Designing a minibinder against a Flavobacteriaceae synthase

The target is 2-succinyl-5-enolpyruvyl-6-hydroxy-3-cyclohexene-1-carboxylic-acid synthase, possibly a single domain of it: MKIVEACFTFAIMLSDILHAQQVLLLFKKRGVQHIVISPGSRNAPLTISFTNDSFFKCYSIVDERCASHFAMGIAQQLKQPVAVVCTSGSALLNYYPAVTEAFYSEIPLIVLSADRPPHKIDIGDGQTIRQQHVYANHILYDTHLEMINSLDDQEAMATNERLINKAINVAITNHGPVHINVPLKNRSTIR

The starting binder has 89 residues: MSFVDRLAGLGLSDDDFERLMRGFADFLRALAESPEIARRAARAVRRELRRAGVSIADVVRALRRRSRILKRYFPNDELLDEFLDIIAN

Structure prediction before any mutation:
Amino acid sequence: MKIVEACFTFAIMLSDILHAQQVLLLFKKRGVQHIVISPGSRNAPLTISFTNDSFFKCYSIVDERCASHFAMGIAQQLKQPVAVVCTSGSALLNYYPAVTEAFYSEIPLIVLSADRPPHKIDIGDGQTIRQQHVYANHILYDTHLEMINSLDDQEAMATNERLINKAINVAITNHGPVHINVPLKNRSTIR
Amino acid sequence: MSFVDRLAGLGLSDDDFERLMRGFADFLRALAESPEIARRAARAVRRELRRAGVSIADVVRALRRRSRILKRYFPNDELLDEFLDIIAN
């Protein structure tokens, strides 16, 4: 067994779960119950958190295009906002057809994407893209959360609460897609 | 319970936390092999938490709240306490 790699994975998972829990608590407070997940290594802290909390109804769909259209179907059927969770990188682009449909059909679709920490963006790391504003012409609101490294960082926590609540409000009130981009430190599971 | 308190507990039920720890069972059982291995692992976990820029105090507090579950993987309470103390300091 490689104890050093296991220590790294354990430490990073714990730290990212603390960050992800703010997103989950606000989704729970706002009644966003249906979560469609396209699993990936970077979104693991979000995926683990959602699936381990019985409030959420989670659906695992590997193909991002299928996942995003499935999420729209739930939102239309239930007349509720539904979140679709993807990993970082080009996988996010596979949601664009569904985001466009949600925009014109006025469907409250919440795209929740894992992203790299801010200092790791645009350094040529393979299979990464600029995730902020990726849906610019077909999104009602997009936002990028601040990293939360300490529960005592009340300013960052308050900022993220405001950003998440605004995104959910826009999706519900203005009837359309929104994007919440979540920077996480988690990397691919193998180092 | 305040929002901050929920975050400090990782927002998971005891059952959900136990399922998460089962995903790390091989790692946690390796700590039972010797106090030396446990101490080395604690220092490595501390190092990676520092590199990640997170509050070690918050992480340790969350782990201590779940000591009953974590104790299953350690040969005695003293070693678990030492493991967490090394991470915290």

The site runs along the target's largely hydrophobic, helical N-terminal region, from I3 to about K28, with more polar patches around N52 and the N149 to D152 loop. The binder meets it with four helices and their connecting loops. All structures and binding effects here are computed predictions, not measurements.

We begin with L to D at binder position 12, a loop leucine that grazes target Q21. This variant shows a predicted loss in affinity, and the starting sequence remains the best design so far. The variant has no reliable pose, and such a slight original contact does not explain the loss.

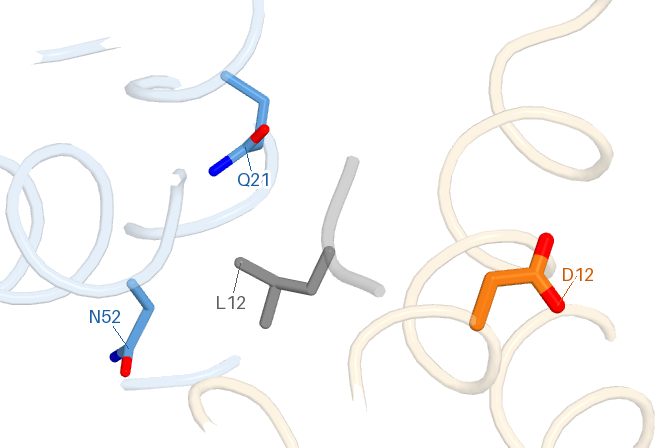
L to D at position 12, overlaid on the earlier pose near target Q21 and N52, with the old side chain gray, the new one orange and target residues blue. These views use one predicted model apiece and draw its polar contacts as dashes; only those that persist from model to model count as bonds in the text.

The next variant combines L to K at position 10, F to A at 27 and L to V at 63. Binder L10 brushes target L14, I17 and Q21, F27 rests against target I3, A6, C7 and F10, and L63 touches target L14. Judged against the best design so far, the set confers diminished predicted binding and is dropped. Its placement is uncertain. Removing the ring from a hydrophobic patch is a plausible cause, though the three effects cannot be separated.

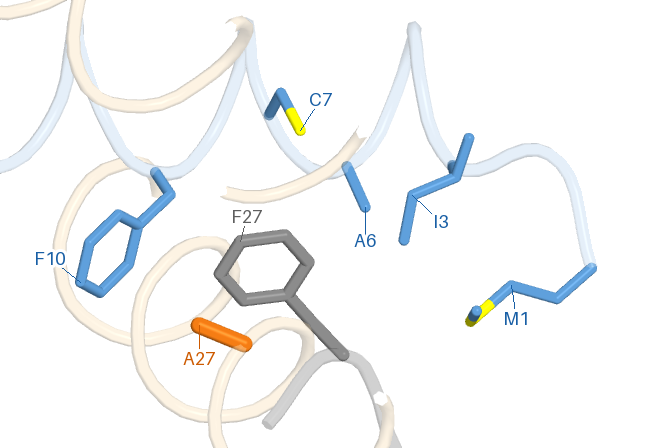
F to A at position 27, overlaid on the earlier pose beside target I3, A6, C7 and F10.

Binder D58, in the fourth helix, lies against target L151 and hydrogen bonds to its backbone. With D to N at position 58, modelled binding drops. No dependable pose emerges, but since asparagine is nearly the same size, the charged carboxylate may be the better acceptor for a backbone NH.

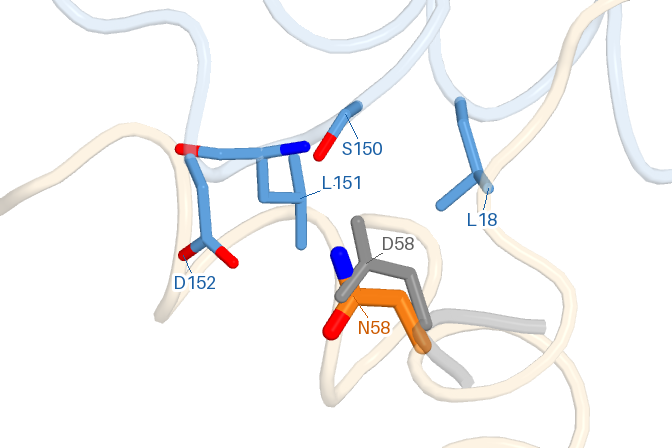
D to N at position 58, overlaid on the earlier pose near target S150, L151 and D152.

D to Y at position 58 puts an aromatic ring at that same contact with target L151. Binding is expected to decrease relative to the best design so far. The geometry is unresolved, but tyrosine is probably too long to reproduce aspartate's hydrogen bond.

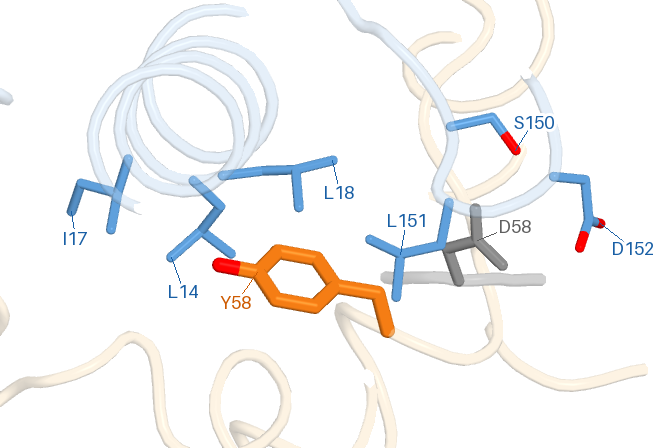
D to Y at position 58, with target L14, L18, S150, L151 and D152.

Now take F to L at position 3, R to V at 19 and F to H at 27. Binder F3 sits against target Q22, L25 and M157, R19 just reaches target N52, and F27 covers the patch around target C7. Swapping these in is predicted to leave a weaker binder, with no settled pose. Both phenylalanine replacements give up hydrophobic surface, and either could contribute.

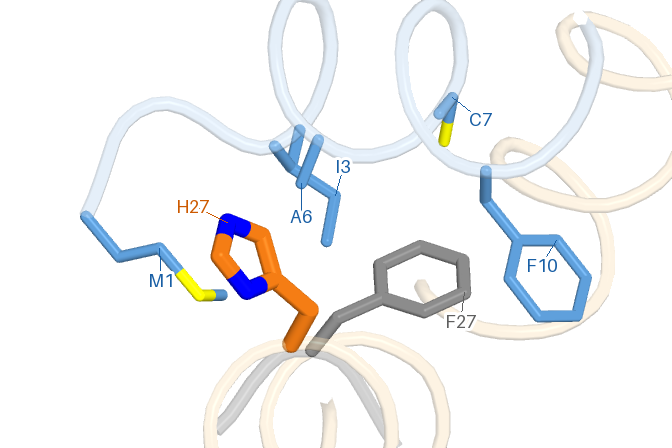
F to H at position 27, overlaid on the earlier pose beside target I3, A6, C7 and F10.

Binder F24, in the second helix, nestles against target T9, F10 and M13. The variant with F to L at position 24 gives a computed loss in affinity. Its contacts cannot be assigned. Leucine is still hydrophobic, so the ring's size and flat face probably matter next to target F10 and M13.

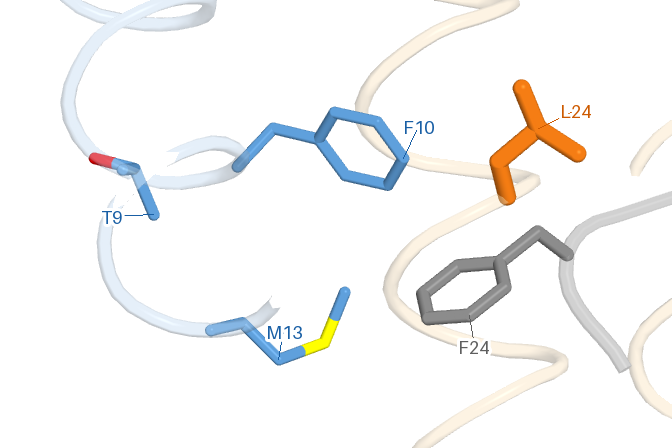
F to L at position 24, with target T9, F10 and M13.

Next come D to K at position 16, A to D at 44 and D to H at 58, where the original residues touch target N52, C7 and L151, respectively. Together they confer poorer predicted binding than the best design so far, and no trustworthy pose. Possible costs include a charge against the hydrophobic helix and, again, the loss of the aspartate at 58.

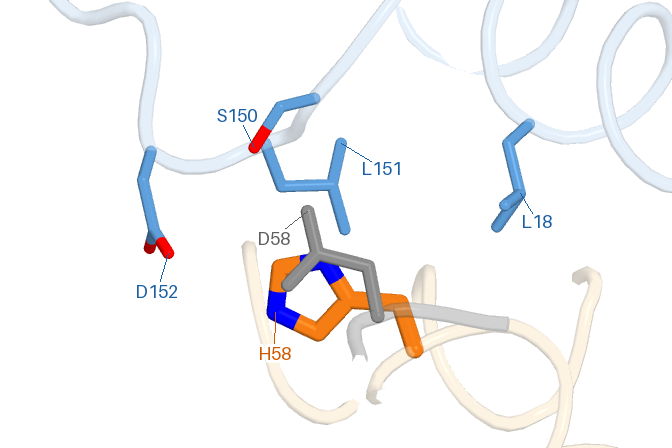
D to H at position 58, with target L18, S150, L151 and D152.

Another variant carries L to Q at position 12, D to V at 26 and A to Y at 44. Binder L12 skims target Q21, D26 has no persistent partner, and A44 meets target C7. Binding falls in the model, and the arrangement is unclear. Tyrosine may be too bulky for a space that alanine fills, although that mutation is not isolated.

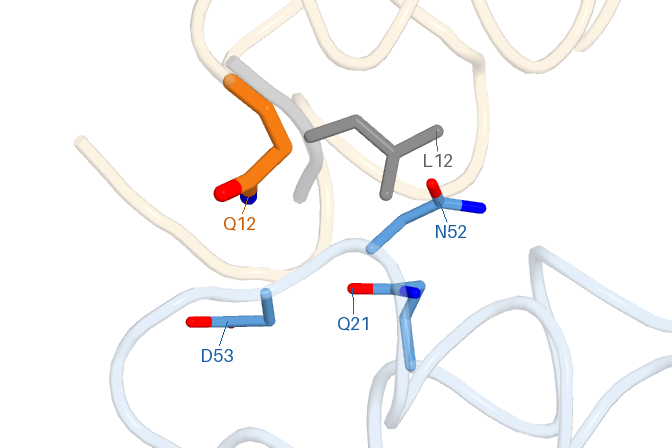
L to Q at position 12, overlaid on the earlier pose near target Q21, N52 and D53.

F to R at position 24 returns to the ring lying against target T9, F10 and M13. Binding is expected to decrease relative to the best design so far. There is no firm pose to inspect, but burying a charge here should be costly. With the leucine result, this suggests a preference for a nonpolar aromatic.

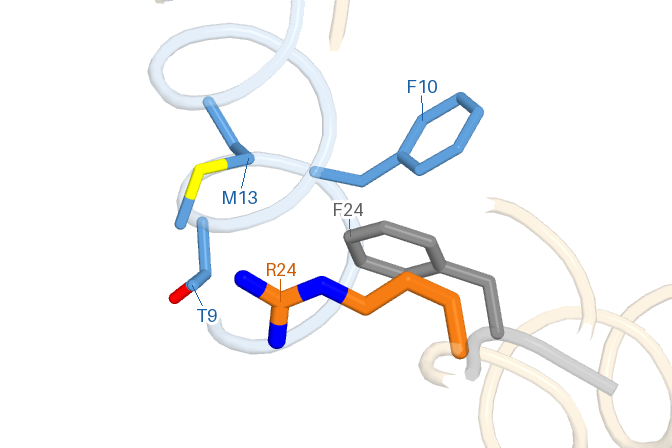
F to R at position 24, with target T9, F10 and M13.

We then combine R to L at position 6, D to S at 16 and F to L at 24. Binder R6 leans on target L25 close to the like charge of target K28, D16 touches target N52, and F24 meets target F10 and its neighbours. The result is predicted to be a weaker binder, without a credible pose. Leucine at 24 is already unfavorable alone, so it could mask any benefit from relieving the repulsion.

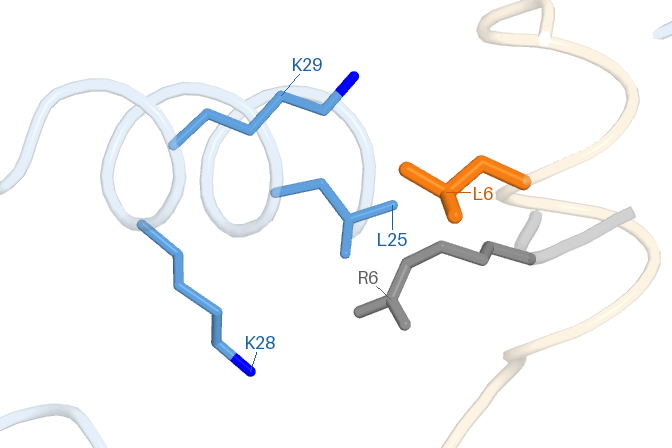
R to L at position 6, with target L25, K28 and K29.

The following variant has L to F at position 20, F to L at 24 and V to I at 45. Binder L20 contacts target I17 and I48, F24 lies over target T9, F10 and M13, and V45 touches target C7. The prediction is a loss in affinity, with the docking left uncertain. Because leucine at 24 is present again, we learn little about the two enlargements.

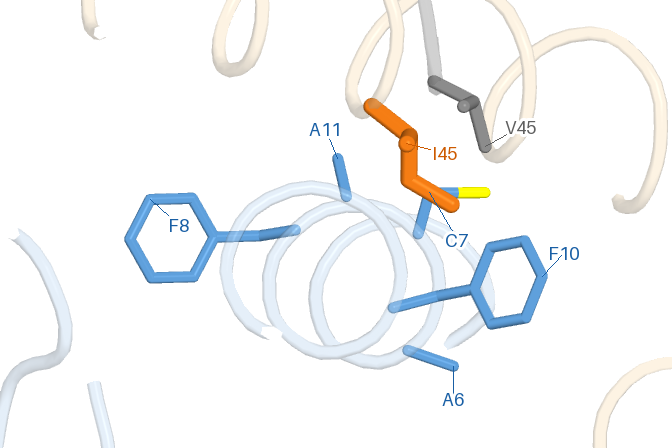
V to I at position 45, overlaid on the earlier pose near target C7, F8 and A11.

Consider L to F at position 7, L to I at 49 and G to H at 53. Binder L7 fits among target Q22, L151 and M157, L49 rests on target A11, and G53 scarcely reaches target N149. Against the best design so far, these confer reduced computed binding and no convincing pose. The reshaped side chains may fit poorly, or the loop may need glycine's flexibility.

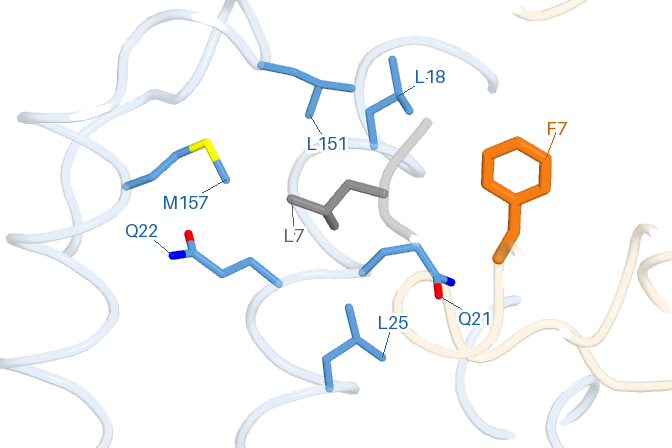
L to F at position 7, overlaid on the earlier pose among target Q22, L25, L151 and M157.

Next are R to I at position 6, G to L at 53 and L to T at 63. The original residues touch target L25, graze target N149 and contact target L14, respectively. Modelled binding drops sharply, and no reliable complex forms. Threonine offers target L14 less hydrophobic surface and the loop again loses its glycine, but the known contacts do not explain so large a fall.

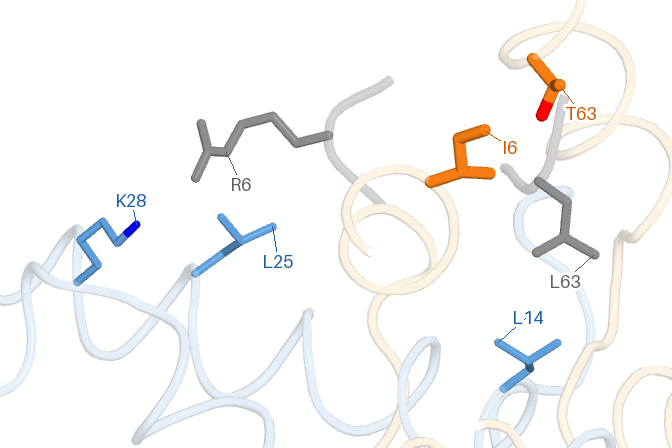
R to I at position 6 and L to T at 63, overlaid on the earlier pose near target L14, L25 and K28.

Another set is R to H at position 6, L to P at 12 and D to G at 26. Binder R6 lies by target L25 and K28, L12 is at the edge of target Q21, and D26 makes no lasting contact. Binding is expected to decrease, so the starting sequence is still the best design so far. The pose is ambiguous. Proline in the loop and glycine in a helix could both disturb the binder's own fold.

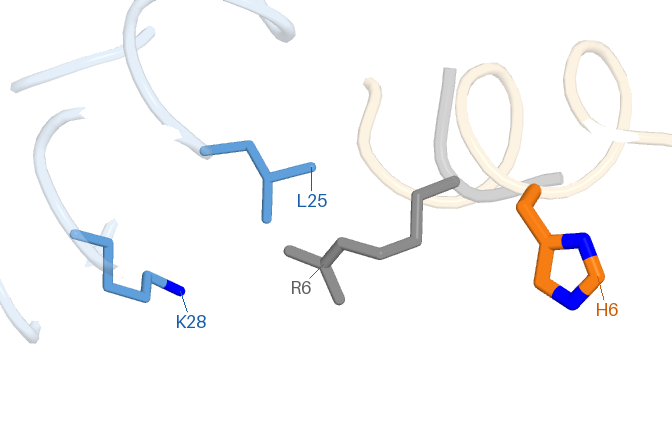
R to H at position 6, with target L25 and K28.

Now we have V to M at position 4, L to F at 10 and R to K at 19. All three original residues make only glancing contacts: V4 with target L151, L10 with target L14, I17 and Q21, and R19 with target N52. Swapping these in is predicted to leave a much stronger binder, which becomes the best design so far.

Binder M4 now packs against target L151 and M157, and binder F10 against target L14 and L18. Binder K19 lies along target N52 and hydrogen bonds to the backbone of target T51. Nearby, binder L12 and D16 gain contact with target D53, and D16 bonds to the backbone of target S54, while binder M21 leaves target F10. The larger hydrophobic side chains probably fill loose edges as the lysine secures a polar patch, but no single mutation can take the credit.

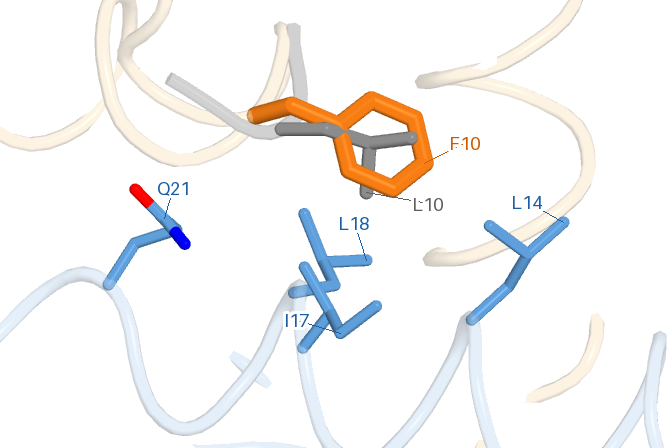
L to F at position 10, with target L14, I17, L18 and Q21.

On this new background comes F to W at position 27, whose ring covers target I3, A6, C7 and F10. The variant shows a large predicted loss in affinity and is set aside. Binder W27 keeps target A6, C7 and F10 but loses I3. Binder M21 and F24 pick up target F10 and T9, respectively, while binder L7 loses target L25, and binder L12 and D16 lose target D53. The larger ring seems to shift the whole binder. Since the sets containing alanine or histidine here also fare worse, phenylalanine may be the closest fit.

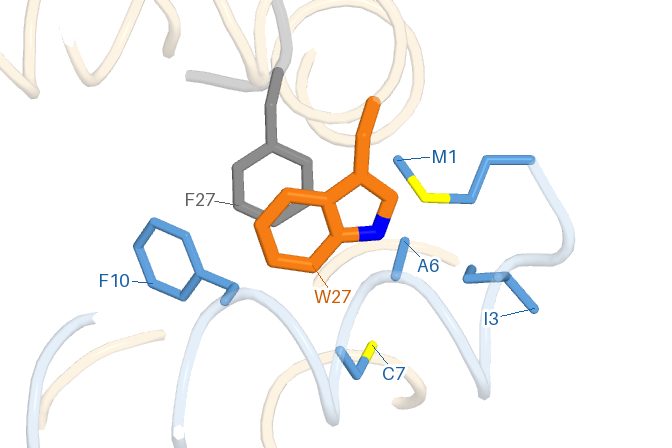
F to W at position 27, with target I3, A6, C7 and F10.

In the best design so far, binder F3 lies against target Q22, L25 and L26. Judged against that design, F to W at position 3 confers improved predicted binding and is kept. Binder W3 retains those partners, reaches target M157 and E161, and hydrogen bonds to E161. Binder M4 moves from target L151 to D152, and binder R61 loses a salt bridge with target D152. The indole's extra surface and NH donor apparently outweigh that cost, consistent with the poorer showing of the set containing the smaller leucine here.

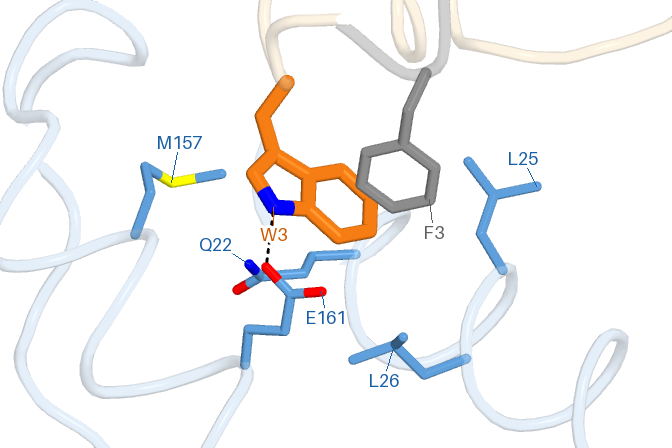
F to W at position 3, with the old binder overlaid on the new pose beside target Q22, L25, L26, M157 and E161.

The best design overall carries W3, M4, F10 and K19. It is predicted to bind far better than the start, and its modelled interface is confident.

Its sequence is: MSWMDRLAGFGLSDDDFEKLMRGFADFLRALAESPEIARRAARAVRRELRRAGVSIADVVRALRRRSRILKRYFPNDELLDEFLDIIAN

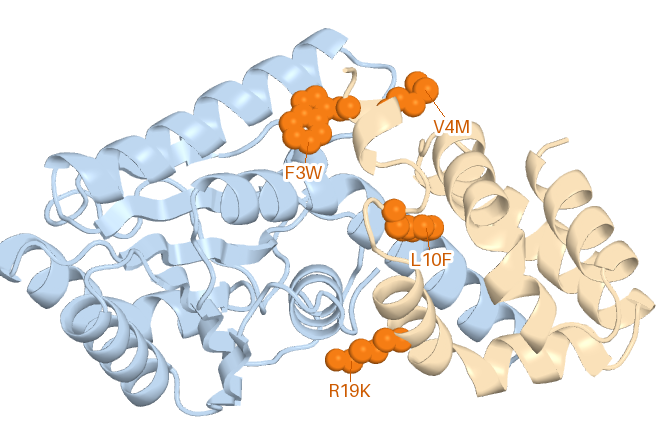
The final complex, with the target pale blue, the binder pale orange and the side chains that differ from the start shown as orange spheres.

For this target, the predictions favor well-fitted hydrophobic coverage of the N-terminal helical region. Binder positions 24 and 27 do best with phenylalanine, flanking target F10, while position 3 suits tryptophan, which can both cover target L25 and L26 and bond to target E161. Aspartate is favored at 58, against the backbone of target L151. Methionine at 4, phenylalanine at 10 and lysine at 19 are favored as a group, adding packing at the edges and a bond to the target's T51 backbone.

The predictions argue against leucine or arginine at 24, tryptophan at 27, asparagine or tyrosine at 58, and aspartate at 12. More tentatively, since these changes appear only in combinations, they favor keeping position 44 small, 53 glycine and 63 leucine. Extra bulk seems to pay where the target leaves room and offers a partner, and to cost where a ring already fits.